The target is ribosome hibernation promoting factor from Anaeromyxobacter, a member of a protein family that keeps idle bacterial ribosomes inactive. The binder is a nanobody, numbered sequentially along its chain.

Target sequence: MQVNITFRHLEPTEALKSHVKGRVEHVQRYIDRPSEAHAVLHVENLDHHAEITVKAGRFLLRGTARSADMYASIDQAADKIERQLKKHKEKLTNHYKSNGTPAPWAPVDVRHDVLDILEHPERPSHRVVKSKKFQARAMSVDEAILQLELLDAKFYVFQNAEDRAVNVVYRRDDGGFGLIEARPS

Starting nanobody: QVQLQESGGGLVQAGGSLRLSCAASGRTSDILAMGWFRQAPGKEREFVAAISSYSDYAKYVDSVKGRFTISRDNSKNTVYLEMNSLKPEDTAVYYCGASERSLYYALNPSNYDYWGQGTQVTVSS

The site is largely helical. One stretch of the target supplies S18, H19, G22, R23, H26 and R29, another supplies Y71, A72, D75, Q76 and D79, and a loop adds D69. The nanobody meets the first stretch with CDR1 and CDR2, and the second with CDR2 and CDR3. All structures here are modeled, so every effect on binding is a prediction, not a measurement.

## Candidate 1: Y54→F

Y54, in the binder's CDR2, rests against target H19, G22, R23 and H26 and hydrogen-bonds to D75. With phenylalanine there, the candidate is a poorer predicted binder than the starting design. No reliable pose emerges. The missing hydroxyl may matter when this ring sits near a carboxylate, though that need not make the bond indispensable.

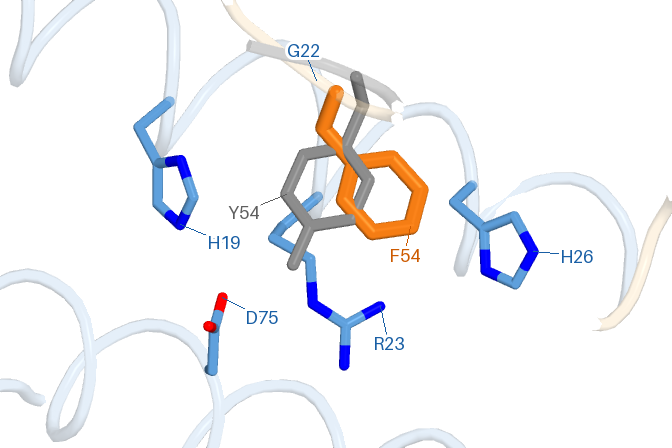
Y54→F near target H19, G22, R23, H26 and D75, with the old side chain gray, the new one orange and the target blue. Dashes in these pictures mark polar contacts in a single prediction; the text counts only contacts that most of the models share.

## Candidate 2: Y54→D

The same tyrosine, which bridges the two helical stretches, becomes aspartate. The mutation is expected to reduce affinity, and the binder's placement is uncertain. Aspartate offers little packing surface and might also be repelled by target D75.

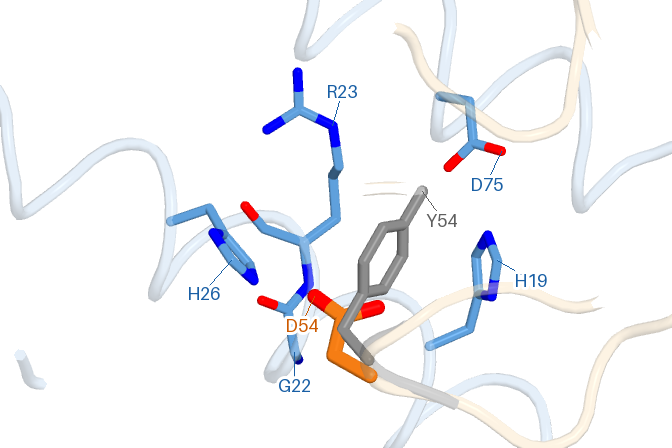
Y54→D laid onto the earlier pose, with target H19, G22, R23, H26 and D75.

## Candidate 3: S52→T and Y54→V

In CDR2, S52 only grazes target H19, while Y54 spans the surface from H19 to H26 and reaches D75. This candidate scores above the starting design and becomes the current lead. V54 touches just G22 and R23, but T52 now packs against H19. Threonine's extra methyl may compensate for the lost ring, although the two effects cannot be separated here.

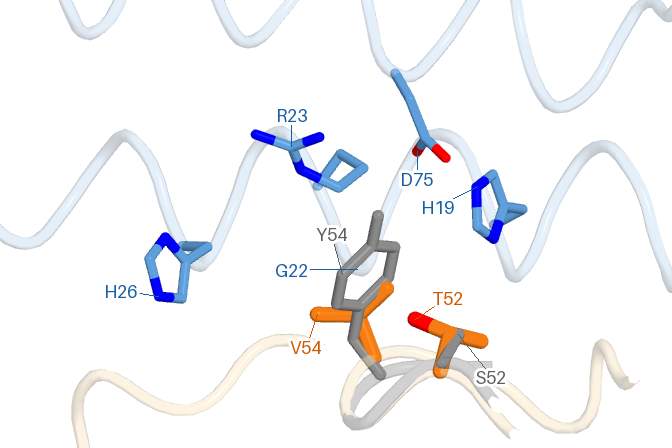
S52→T and Y54→V beside target H19, G22, R23, H26 and D75.

## Candidate 4: Y105→L

Y105, in CDR3, makes only marginal contact with target Q76 and D79. Leucine is expected to enhance affinity greatly, and the mutation is carried forward. L105 has no persistent target contact, but its neighbors gain: binder S102 hydrogen-bonds to target R23, and binder Y104 packs against D75 and hydrogen-bonds to D79. Removing the bulky ring probably lets the loop settle closer to the helix.

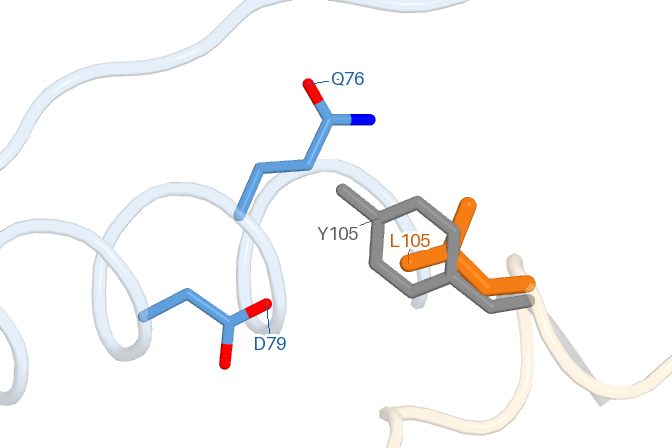
Y105→L near target Q76 and D79.

## Candidate 5: S29→I and Y104→F

S29, in CDR1, hydrogen-bonds to target R29. Y104, in CDR3, lies on A72, D75 and Q76 and hydrogen-bonds to D79. By the model, the double mutant is far less likely to bind than the current lead, and it has no dependable pose. Each mutation removes a hydroxyl beside a charged target residue, so either could be responsible.

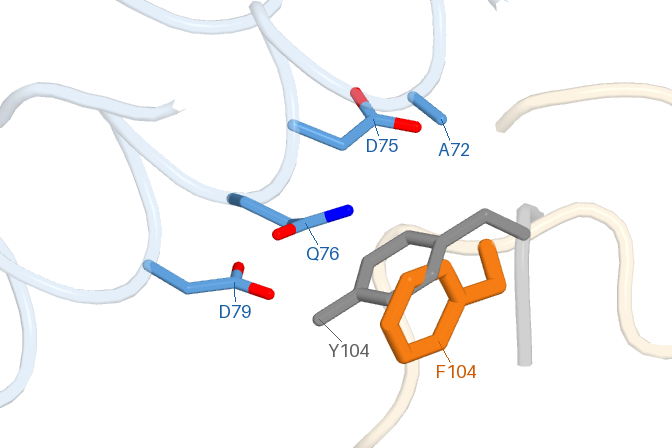
Y104→F superimposed on the earlier pose, with target A72, D75, Q76 and D79.

## Candidate 6: L32→I

L32, in CDR1, packs against target H26. Its isomer is predicted to be strongly deleterious, and the model cannot place the binder with confidence. Since size and hydrophobicity are preserved, shape is the likely cause: isoleucine branches nearer the backbone and may fit poorly against the histidine or within the loop.

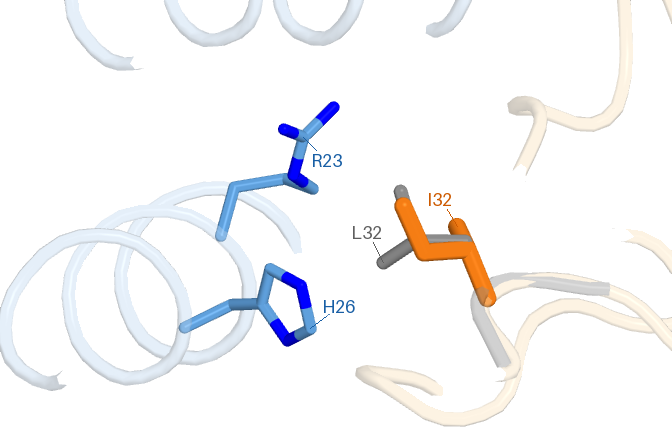
L32→I laid onto the earlier pose, beside target R23 and H26.

## Candidate 7: L103→I

L103, in CDR3, only brushes target D75. The isoleucine variant scores below the current lead. Its contact with D75 is just as faint, so the interface offers no clear explanation.

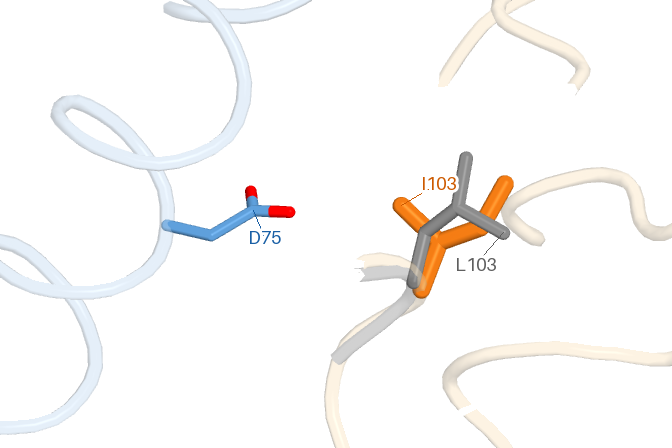
L103→I next to target D75.

## Candidate 8: V54→Y

V54 touches target G22 and R23, and this mutation restores the original tyrosine. The candidate is a better predicted binder and becomes the current lead. Y54 regains H19, H26 and the hydrogen bond to D75, while binder Y57 takes over from T52 in packing against H19. Target G22 has no side chain, which probably leaves room for a ring that links both helical stretches. Valine thus appears workable alongside T52, but tyrosine is preferred in this background.

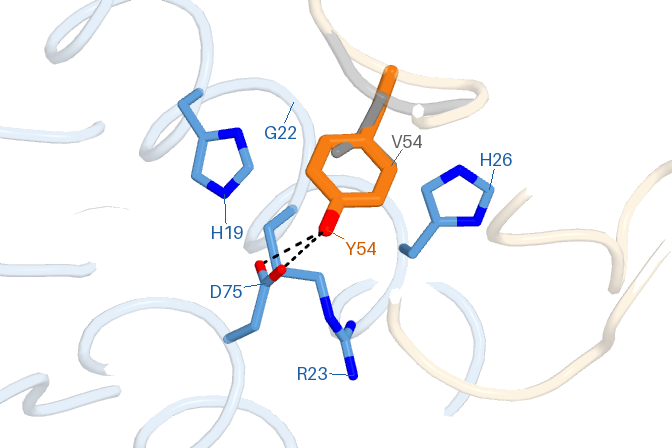
V54→Y among target H19, G22, R23, H26 and D75.

## Candidate 9: S29→D

In the current lead, binder S29 makes only glancing contact with target H26 and R29. Aspartate is predicted to be neutral and is not kept. D29 packs against R29 and forms a backbone hydrogen bond with it. The added charge may offer little because binder D30 already pairs with that arginine.

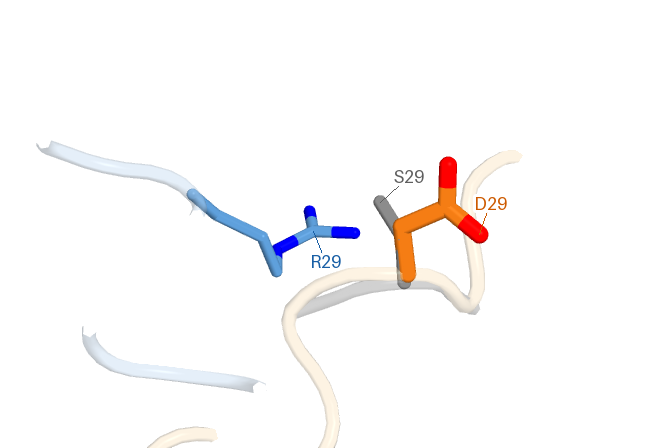
S29→D beside target R29.

## Candidate 10: S102→T

S102, in CDR3, sits against target D75 and hydrogen-bonds to D79. Threonine makes the candidate less likely to bind, by the model. T102 keeps both interactions and also touches R23, so lost contacts are not the explanation. The added methyl may crowd this charged patch or strain the loop.

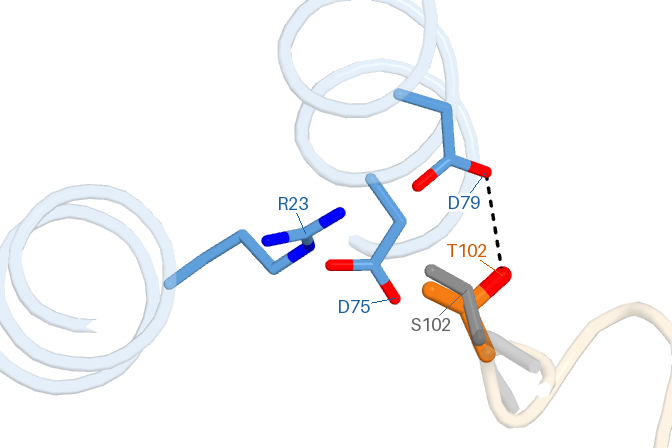
S102→T with target R23, D75 and D79.

## Candidate 11: L103→F

L103, at the fringe of target D75, now becomes aromatic. The mutation is expected to reduce affinity. F103 hardly reaches D75 either. As both replacements fare worse with unchanged contacts, leucine may help shape CDR3 itself.

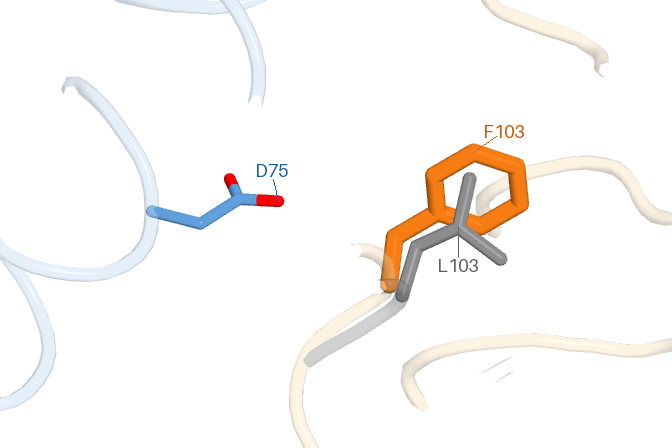
L103→F near target D75.

## Candidate 12: S29→I

Binder S29, lightly touching target H26 and R29, becomes isoleucine with no accompanying mutation. The candidate scores far below the current lead and yields no trustworthy pose. A larger, wholly nonpolar side chain probably suits this polar edge badly. This mutation could account for the result of candidate 5, leaving the effect of Y104→F unresolved.

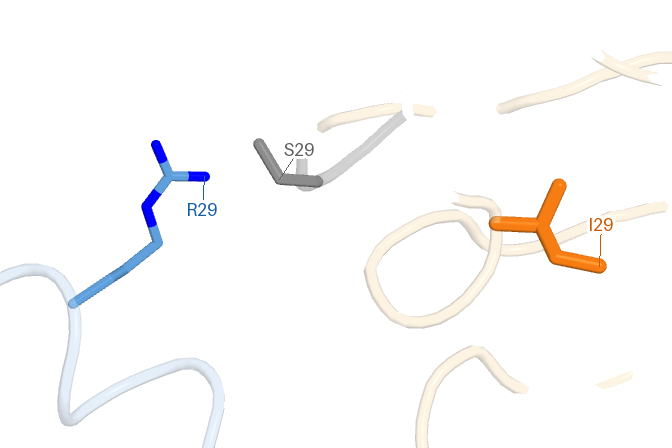
S29→I superimposed on the earlier pose, beside target R29.

## Candidate 13: A58→T and N111→D

Neither A58 in CDR2 nor N111 in CDR3 has a lasting contact with the target. The double mutant is a much poorer predicted binder. The new residues also stay clear of the target, so contacts do not explain the loss, and it cannot be assigned to either mutation.

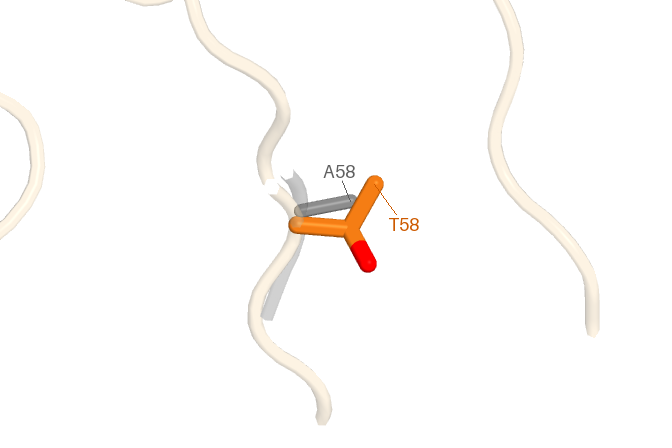
A58→T, with no target residue close enough to be drawn.

## Candidate 14: S29→D and Y57→D

Binder S29 skims target H26 and R29, while Y57, in CDR2, packs against H19 and Y71 and hydrogen-bonds to D69. Together the mutations are expected to reduce affinity sharply, and the pose becomes uncertain. Because S29→D alone is predicted to be neutral, Y57→D is the likelier cause. It removes an aromatic surface and puts a negative charge near target D69.

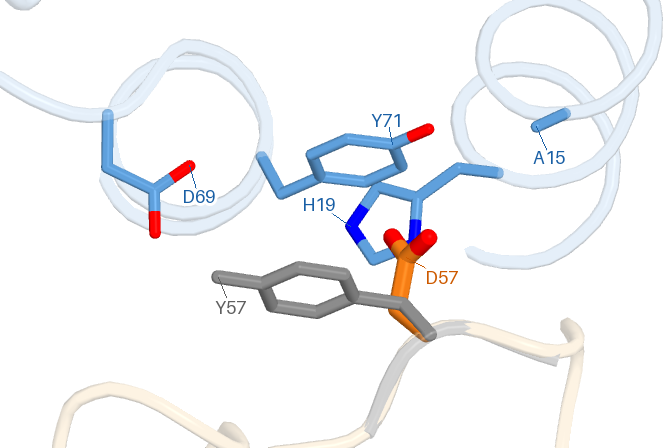
Y57→D laid onto the earlier pose, with target A15, H19, D69 and Y71.

## Candidate 15: S29→T

Binder S29, still at the margin of target H26 and R29, gains a methyl group. The candidate scores about level with the current lead, which is retained. T29 forms a backbone hydrogen bond with R29. Threonine branches as isoleucine does, so the position seems to care more about small size and polarity than about branching.

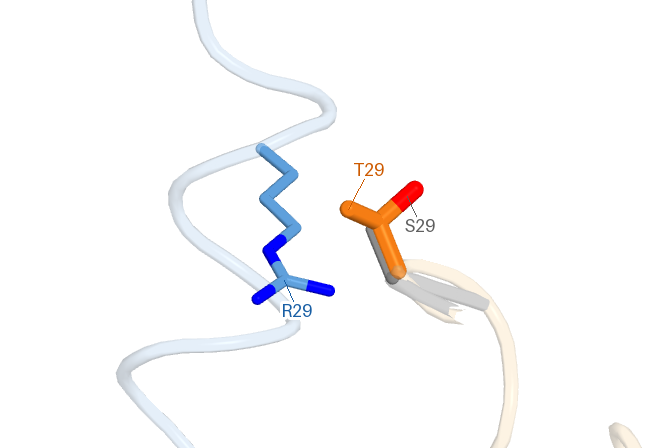
S29→T next to target R29.

## Candidate 16: S29→N and S55→M

Binder S29 has slight contact with target H26 and R29, whereas S55, in CDR2, both packs against and hydrogen-bonds to H19. The combination is predicted to be highly deleterious, and no convincing pose is found. Methionine lacks the hydroxyl and may be too long for the space. Since position 29 accepts other polar residues, S55→M is the stronger suspect, though neither mutation is tested alone.

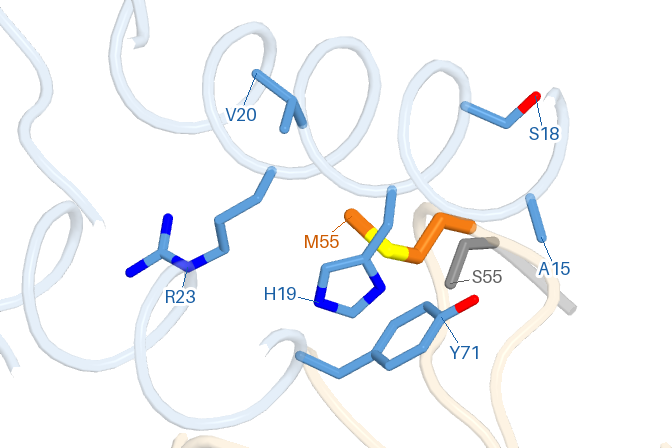
S55→M superimposed on the earlier pose, with target A15, S18, H19, V20, R23 and Y71.

## Candidate 17: Y54→G and S102→T

Binder Y54 covers target H19, G22, R23 and H26 and hydrogen-bonds to D75, while S102 touches D75 and hydrogen-bonds to D79. By the model, this candidate is much less likely to bind, and its placement is unreliable. S102→T is already unfavorable alone, and glycine probably deepens the loss by stripping away the packing at position 54.

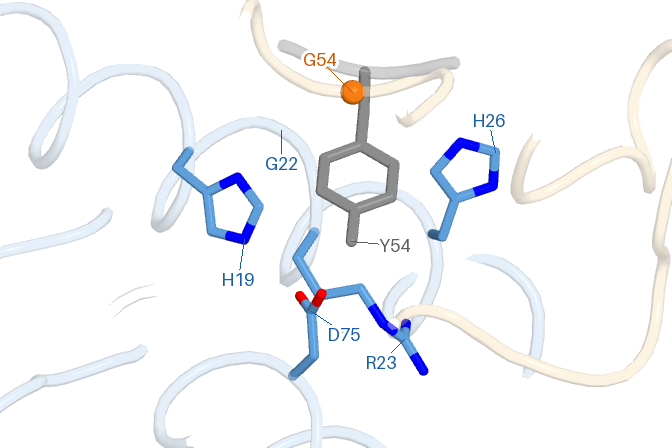
Y54→G laid onto the earlier pose, with target H19, G22, R23, H26 and D75.

## The final design

Candidate 8 is the best design overall. It differs from the start by S52→T and Y105→L and is a far better predicted binder, with a modeled interface of moderate confidence. Y105→L gives the largest step, whereas S52→T is never tested alone.

Final nanobody: QVQLQESGGGLVQAGGSLRLSCAASGRTSDILAMGWFRQAPGKEREFVAAITSYSDYAKYVDSVKGRFTISRDNSKNTVYLEMNSLKPEDTAVYYCGASERSLYLALNPSNYDYWGQGTQVTVSS

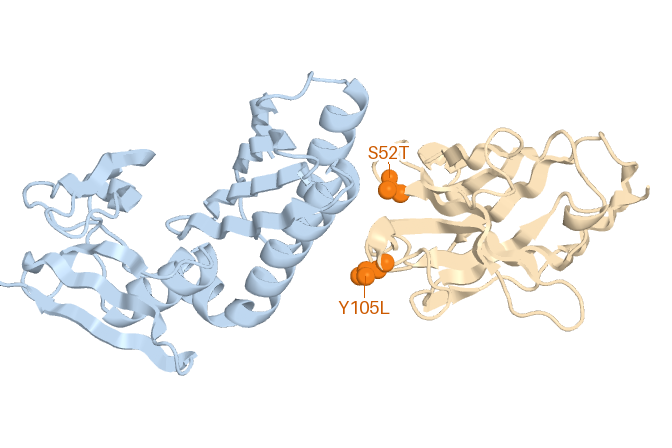
The final complex, with the target pale blue, the binder pale orange and side chains that differ from the start as orange spheres.

## What the target wants

The predictions favor tyrosines that combine packing with hydrogen bonds to the target's aspartates. Binder Y54 lies over G22 and reaches D75, Y57 rests on H19 and Y71 and reaches D69, and Y104 covers A72, D75 and Q76 and reaches D79. Small serines fit at binder positions 55 and 102, bonding to target H19 and D79. Leucine is preferred at 32, against target H26, and at 103 and 105, where it probably acts through loop shape. Binder D30 and K59 form salt bridges with target R29 and D69, though neither is varied.

The predictions argue against phenylalanine or aspartate at binder position 54, isoleucine at 32, threonine at 102, isoleucine or phenylalanine at 103, and the original tyrosine at 105. Position 29 tolerates small polar residues but not isoleucine. On the less direct evidence of paired mutations, glycine at 54, methionine at 55, aspartate at 57 and the combination of T58 with D111 are also best avoided.